# Fitting a nanobody to the chaperone SycN

The surface this nanobody covers on SycN, a type III secretion chaperone from Hyphomicrobiales, is built mainly from helices and loops. It mixes nonpolar side chains with polar and charged ones.

Target sequence, possibly one domain of the protein: MAFSDRASQTIGLFAGSLGLSATPAADGSFSFAFERSGLLTLTASEDGERCLASLAKRPVRLDERVERRVIELAGPDPSTRRFLSAGLDRGGSVVVAVSIDDDELDLPILEACLQQLISAQSAIG

Starting nanobody: QVQLQESGGGLVQPGGSLRLSCAASGSISKFYLMGWYRQDPGKGRELVALISSNGSTYYAGSVKGRFTISRDNAKNTVYLEMSSLKPEDTAVYYCNALLIDRTLDASEFWGQGTQVTVSS

The two are predicted to dock like this:
């Protein structure tokens, strides 16, 4: 499902601040590859009411400590009050994600969610 | 390395005002997001206010209308003007910044905190 015009504009502002263009994939999602921080993907919910912001990063070493930290990390984040999802994908990457309501999706919130996702990845290792 | 230094905290009576400042020093880099969080003893940090490099702002509901965030990009400094202060605003206030460098590495930085106490 495609993003709303407002959400697309915000994503465009985000991309532009990085010197990039915001070009959606065939499924309407946007991806931004950070050299060390991982792959940020922004996906619209089916009804267009929410944005899922996810950050995927391969850990230096995938072991029981990483798996335990992934389980422990999921849950409400006290600072932002957004629920953080965390898991492992089939390729062994750690994926962390938060959902952002469309009516709250502006540039400072998107950037704060990226920051939250980066912090979560750092805590997992 | 980047360092964030808060200043401007202190003791103030209810209804009073304070201005917090946070200056970034260190590497030459662009800060995309700057903001303020606060922490009560025994609780997690609470988001207070955010400002993007383009000036867009966000405020937590508990401070909206009473606090104003601003930034001076030339000085890499963010400010928090606090007015109509209440005892529940008492906390350690932390400056926070998101840096994204020329290779698109994103990093988060925190200051050491400055105490704000609102008490009669």
């Amino acid at each position: 499902m495609a993003f709303s015009d407002r959400a697309s504009q915000t994503i465009g502002l985000f991309a532009g601040s990085l010197g990039l263009s915001a070009t959606p994939a065939a499924d309407g999602s946007f991806s931004f590859a950070f050299e060390r921080s991982g792959l940020l993907t922004l996906t619209a919910s089916e009804d267009g009411e929410r944005c899922l912001a996810s950050l995927a990063k391969r850990p230096v070493r995938l072991d029981e400590r990483v798996e335990r930290r992934v389980i422990e990390l999921a849950g409400p984040d006290p600072s932002t009050r957004r629920f953080l999802s965390a898991g492992l994908d089939r390729g062994g990457s750690v994926v962390v994600a938060v959902s952002i309501d469309d009516d709250e999706l502006d540039l400072p919130i998107l950037e704060a969610c990226l920051q939250q996702l980066i912090s979560a990845q750092s805590a997992i290792g | 390395q980047v360092q964030l230094q808060e200043s401007g905290g202190g003791l103030v009576q209810p209804g009073g005002s304070l201005r917090l400042s946070c200056a970034a020093s260190g590497s030459i880099s662009k800060f995309y997001l700057m903001g303020w969080y606060r922490q009560d003893p025994g609780k997690g940090r609470e988001l207070v206010a955010l400002i993007s490099s383009n000036g867009s702002t966000y405020y937590a509901g508990s401070v909206k209308g009473r606090f104003t965030i601003s930034r001076d990009n030339a000085k890499n400094t963010v400010y928090l003007e606090m007015s109509s202060l209440k005892p529940e605003d008492t906390a350690v206030y932390y400056c926070n910044a998101l840096l994204i460098d020329r290779t698109l590495d994103a990093s988060e930085f925190w200051g050491q905190g400055t105490q704000v106490t609102v008490s009669s």

Residues are numbered sequentially along each chain, without an antibody numbering scheme. Of the binder's three binding loops, CDR1 and CDR2 meet the target helix around P108 and E111, and CDR1 also reaches target S17 and L18. CDR3 covers the target's L18, L20 and F34, the charged pair E35 and R36, and Q115 and S119. The framework touches target S79.

All structures and outcomes here are computed predictions, not experimental measurements. Each round alters the current lead, initially the starting nanobody.

## Round 1

Problem: Should I to G at position 100 and L to F at position 104 go into affinity maturation?

Solution: No; they are predicted to undermine binding severely. In the lead, both CDR3 residues rest on target L18 and F34, and binder L104 also reaches target L20. The variant has no reliably modelled placement. Glycine removes a nonpolar side chain while phenylalanine adds a rigid ring, so either could spoil the fit.

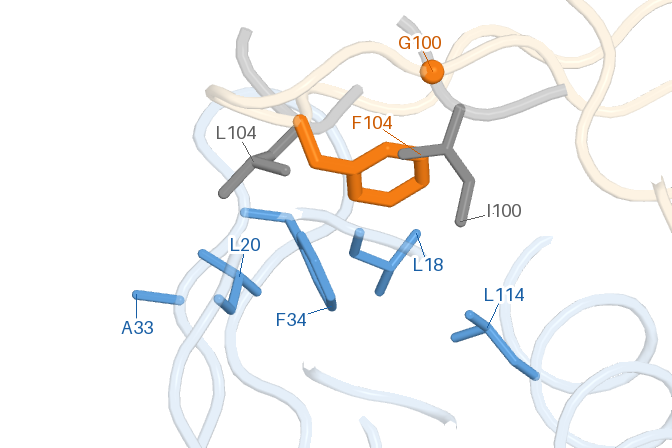
I to G at position 100 and L to F at position 104 near target L18, L20 and F34, with old side chains gray, new ones orange and target residues blue. In every panel, a dashed line is a polar contact in that particular model; the text follows the consensus of the predictions, so the two can differ.

## Round 2

Problem: Imagine the current lead with L to F at position 33 and Y to M at position 58. How would its affinity compare?

Solution: Predicted affinity is far lower. L33 in CDR1 lies against target P108, E111 and A112, and Y58 in CDR2 against target P108 and I109. No dependable complex emerges for the variant. Crowding the helix with one ring, or removing another from it, may be responsible.

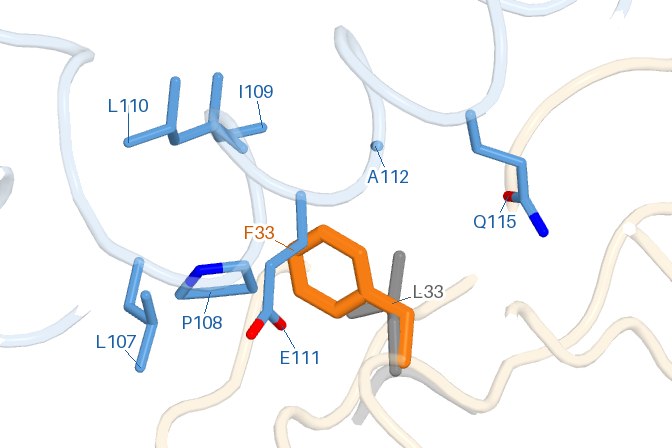
L to F at position 33, overlaid on the earlier design's pose, near target P108, E111 and A112.

## Round 3

Problem: Do L to M at position 33 and A to S at position 106 reduce binding?

Solution: Yes, a large reduction is predicted. Methionine replaces the branched leucine against the target helix, while serine adds polarity where A106 in CDR3 grazes target S37 and I118. The variant's placement is uncertain, so contacts cannot identify the cause.

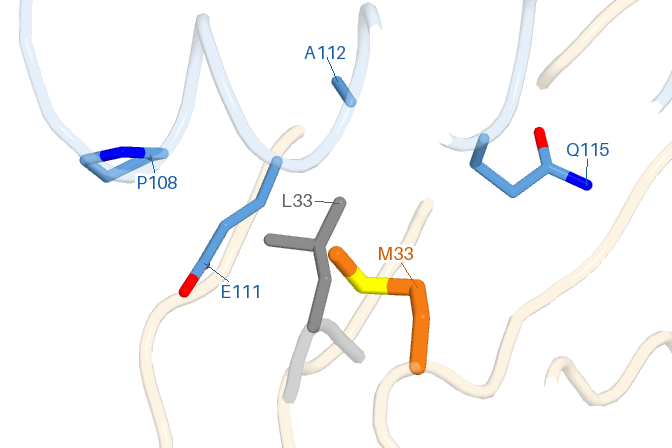
L to M at position 33 near target P108, E111, A112 and Q115.

## Round 4

Problem: Do S to G at position 56 and L to I at position 104 give better affinity than the current lead has?

Solution: No, computed affinity is much poorer. In the lead, S56 in CDR2 touches target P108, and binder L104 covers the nonpolar patch of target L18, L20 and F34. The variant cannot be placed with confidence. Glycine may loosen CDR2, or isoleucine, which branches nearer the backbone, may fit the patch badly.

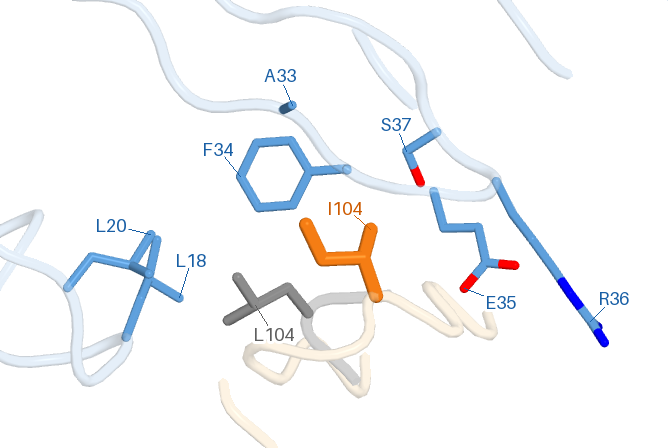
L to I at position 104 near target L18, L20 and F34.

## Round 5

Problem: Consider L to M at position 104 and D to N at position 105. Are they worth it?

Solution: Probably, yes; a gain in binding is predicted, and this becomes the current lead. Binder M104 keeps the nonpolar contacts and adds a hydrogen bond between its backbone and that of target E35. Binder D105 forms a salt bridge with target R36 but sits near the like charge of target E35, whereas neutral N105 rests against both.

Relieved repulsion and a more flexible side chain may outweigh the loss of that bridge, of the hydrogen bond to the target R36 backbone, and of a backbone bond between framework R45 and target S79. Neither change can take sole credit.

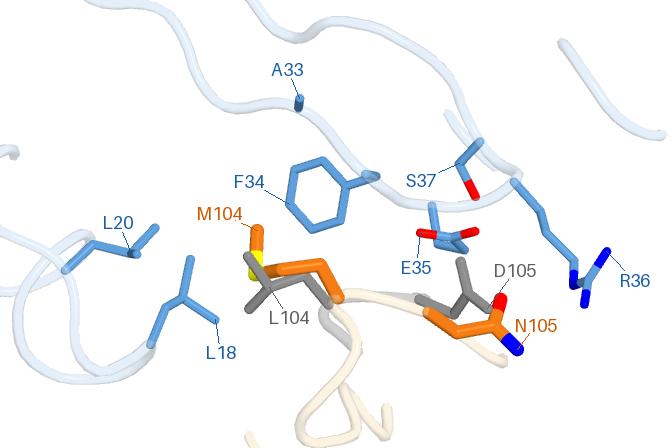
L to M at position 104 and D to N at position 105 near target L18, L20, F34, E35 and R36.

## Round 6

Problem: If the binder carried Y to F at position 58 and N to S at position 105, would binding get stronger?

Solution: No, it is expected to weaken greatly. Binder position 58 loses its hydroxyl near target P108 and I109, and serine may be too short to replace asparagine against target E35 and R36. Without a trustworthy model of the complex, both explanations remain guesses.

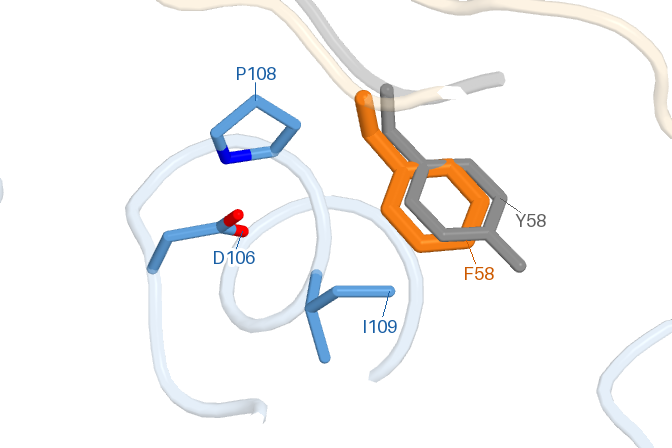
Y to F at position 58 near target D106, P108 and I109.

## Round 7

Problem: Should T to I at position 57 and S to D at position 107 go into affinity maturation?

Solution: Yes; they are predicted to boost binding, and both join the current lead. In CDR3, S107 has no lasting target contact, but D107 forms a salt bridge with target R36. In CDR2, either residue at 57 only brushes target P108. Binder R45 regains its backbone bond to target S79, and binder S56 gains a hydrogen bond to target E111. The new charge pair is a plausible cause, though it is not tested alone.

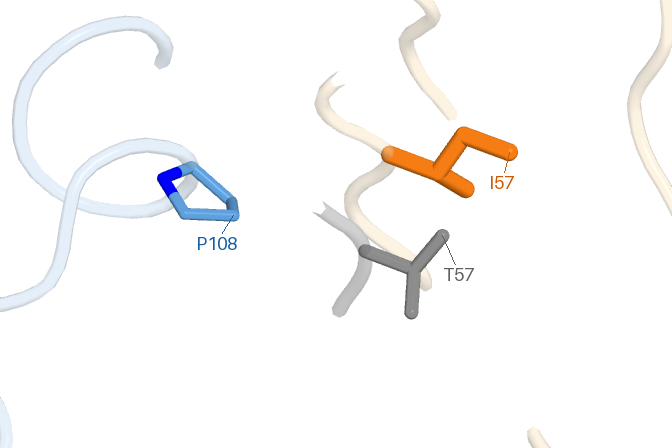
T to I at position 57 near target P108.

## Round 8

Problem: Imagine a binder differing from the current lead only by M to R at position 104 and N to Q at position 105. How would its affinity compare?

Solution: Modelled affinity is far lower. Binder R104 retains target L20 and the backbone bond to target E35, but loses target L18 and F34. Binder Q105 keeps the hydrogen bond that N105 now makes to target R36, while its packing shifts there from target E35. Elsewhere contacts rearrange, with some gains, but binder R45 and S56 lose their hydrogen bonds. A charged side chain probably suits the nonpolar patch poorly.

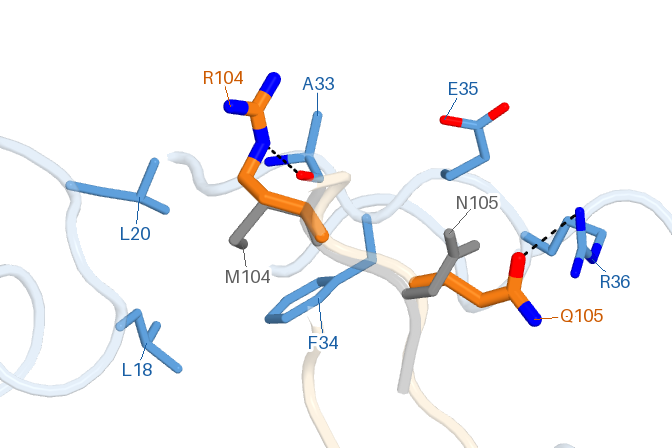
M to R at position 104 and N to Q at position 105 near target L18, L20, F34, E35 and R36.

## Round 9

Problem: Do F to L at position 31 and N to H at position 105 reduce binding?

Solution: Yes, predicted binding drops sharply. F31 in CDR1 leans on target S17 and L18, while the smaller leucine makes no consistent contact. Binder H105 lies against target R36 without asparagine's hydrogen bond, and binder D107 loses its salt bridge. The damage may therefore come from both loops.

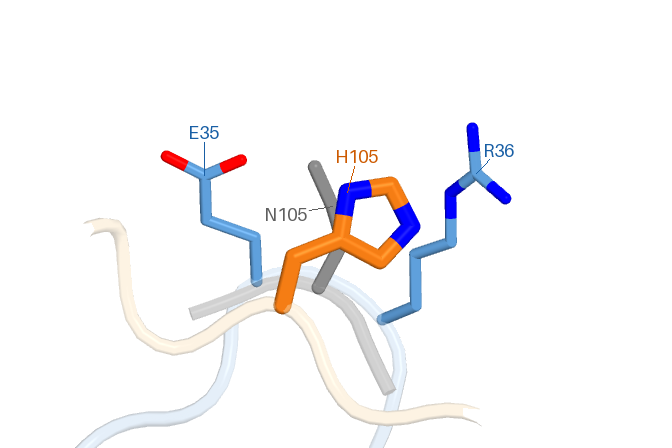
N to H at position 105 near target E35 and R36.

## Round 10

Problem: Do K to V at position 30 and S to K at position 53 give better affinity than the current lead has?

Solution: Yes, computed affinity is better, and both changes are carried forward. Position 30 in CDR1 has no stable target contact before or after, and K53 in CDR2 gains only a glancing touch on target S17. The contacts do not explain this gain.

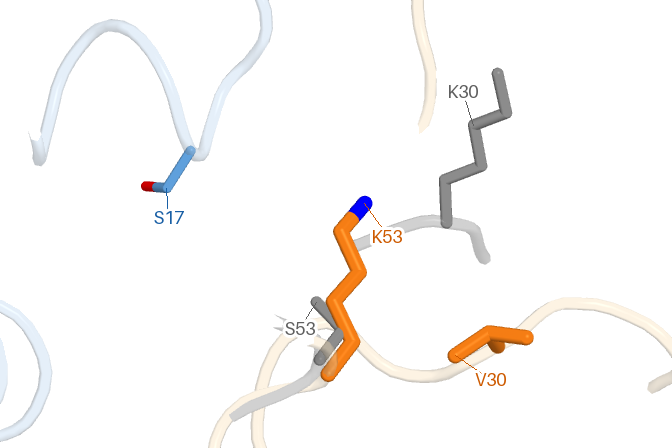
K to V at position 30 and S to K at position 53, shown with target S17.

## Round 11

Problem: Are S to A at position 52 and Y to F at position 58 worth making?

Solution: Probably not; binding is predicted to fall. Both changes remove a hydroxyl from CDR2. Position 52 skims target E111 either way, while binder F58 keeps target I109 and A112 but trades target P108 for T80. That shift may matter, although the two changes cannot be separated.

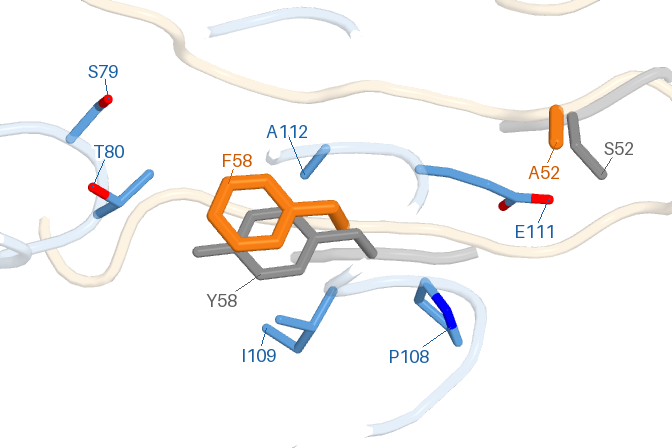
S to A at position 52 and Y to F at position 58 near target T80, P108, I109, E111 and A112.

## Round 12

Problem: If the binder carried S to A at position 52 and L to S at position 98, would binding get stronger?

Solution: No, it is predicted to become much weaker. L98 in CDR3 sits against target I118, a nonpolar contact that small, polar serine is unlikely to replace, and the variant finds no convincing placement. The milder loss in round 11, which shares the alanine, points toward position 98 without proving it.

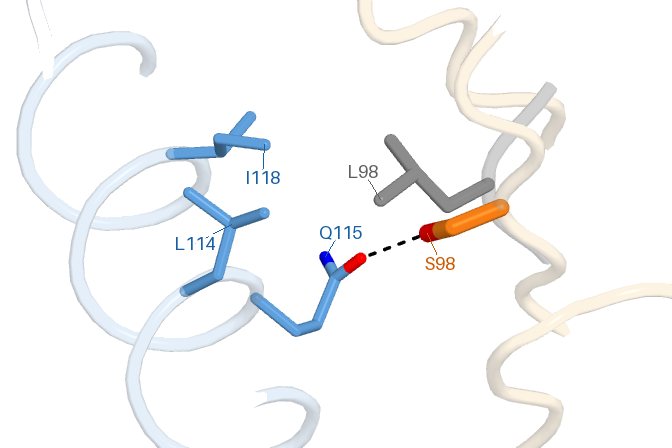
L to S at position 98 near target L114, Q115 and I118.

## Round 13

Problem: Should I to T at position 57 and M to G at position 104 go into affinity maturation?

Solution: No; they are expected to undermine binding badly. Binder position 57 still only grazes target P108, although neighbouring Y58 loses its contact there. Binder G104 gives up methionine's packing on the nonpolar patch and its backbone bond to target E35. Uncovering the patch is the likelier cause, and new packing between binder N105 and target R36 apparently cannot compensate.

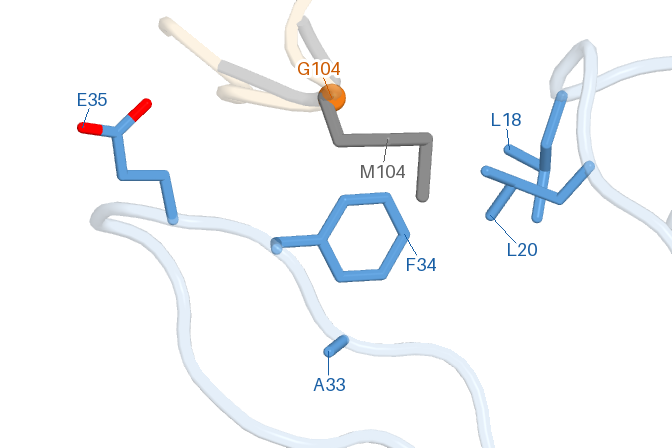
M to G at position 104 near target L18, L20, F34 and E35.

## Round 14

Problem: Imagine the current lead with L to I at position 50 and N to V at position 54. How would its affinity compare?

Solution: Predicted affinity is roughly unchanged, so the lead stays. In CDR2, I50 meets target A112 as leucine does, and V54 gives up only a faint touch on target S17. Binder Y58 loses contact with target A112, at little apparent net cost.

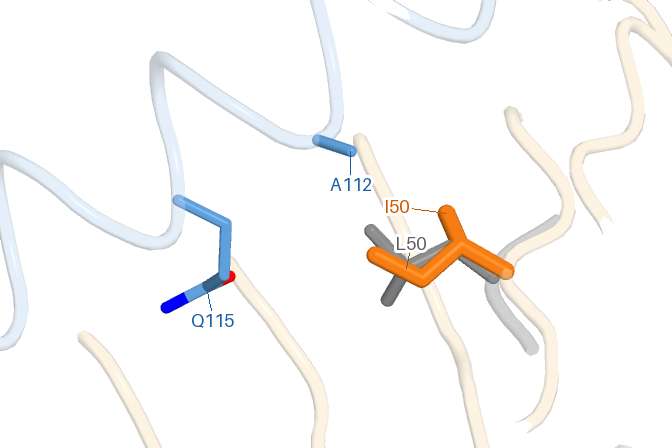
L to I at position 50 near target A112 and Q115.

## Round 15

Problem: Do L to P at position 50 and S to E at position 56 reduce binding?

Solution: Yes, modelled binding falls steeply. Binder positions 50 and 58 both lose target A112, and the proline only brushes target P108. Binder E56 rests on target L107 and forfeits serine's hydrogen bond to target E111, which instead bonds to binder Y32. Proline may distort the backbone, and glutamate may be repelled by target E111.

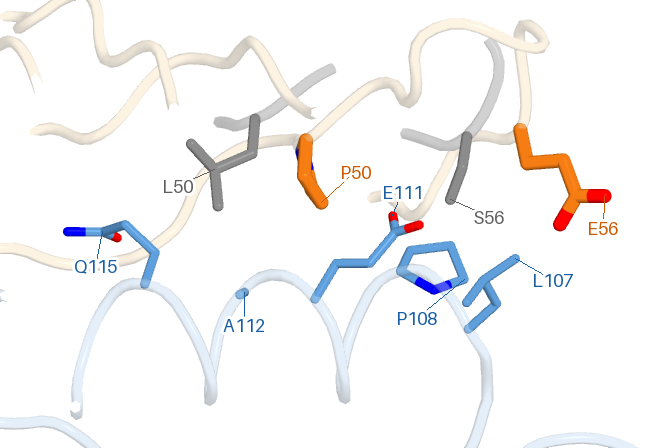
L to P at position 50 and S to E at position 56 near target L107, P108, E111 and A112.

## What the predictions favor

The best design is the lead from round 10, predicted to bind far better than the start. It carries V30, K53, I57, M104, N105 and D107.

Final nanobody: QVQLQESGGGLVQPGGSLRLSCAASGSISVFYLMGWYRQDPGKGRELVALISKNGSIYYAGSVKGRFTISRDNAKNTVYLEMSSLKPEDTAVYYCNALLIDRTMNADEFWGQGTQVTVSS

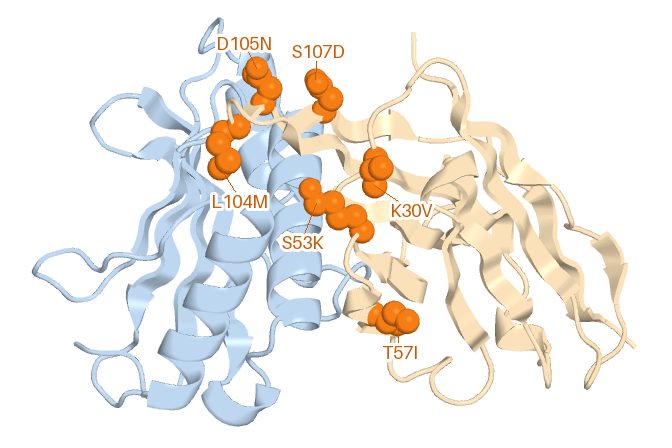
The whole final complex, with the target pale blue, the binder pale orange and side chains that differ from the start as orange spheres.

The final interface is modelled with confidence, but changes are always tested in pairs, so preferences at single positions are inferences.

In CDR3, the predictions favor nonpolar I100 and flexible M104 over the patch formed by target L18, L20 and F34, with binder L98 against target I118. Beside target E35 and R36, they favor neutral asparagine at binder position 105 and an acid at 107, where it pairs with the arginine.

Along the target helix, they favor leucine or isoleucine at binder position 50, a small hydrogen-bonding serine at 56 and tyrosine at 58, with F31 and L33 retained in CDR1. Binder Y32, N96, E108 and framework residues 45 to 47 supply further polar contacts, though no round varies them.

The predictions argue against variants that shrink the nonpolar side chains at binder positions 31, 98 or 100, put proline at 50 or an acid at 56, or replace N105 with serine, glutamine or histidine. At binder position 104, every variant with a ring, a branch next to the backbone, a charge or no side chain fares far worse than its lead, leaving flexible, nonpolar methionine as the favored choice.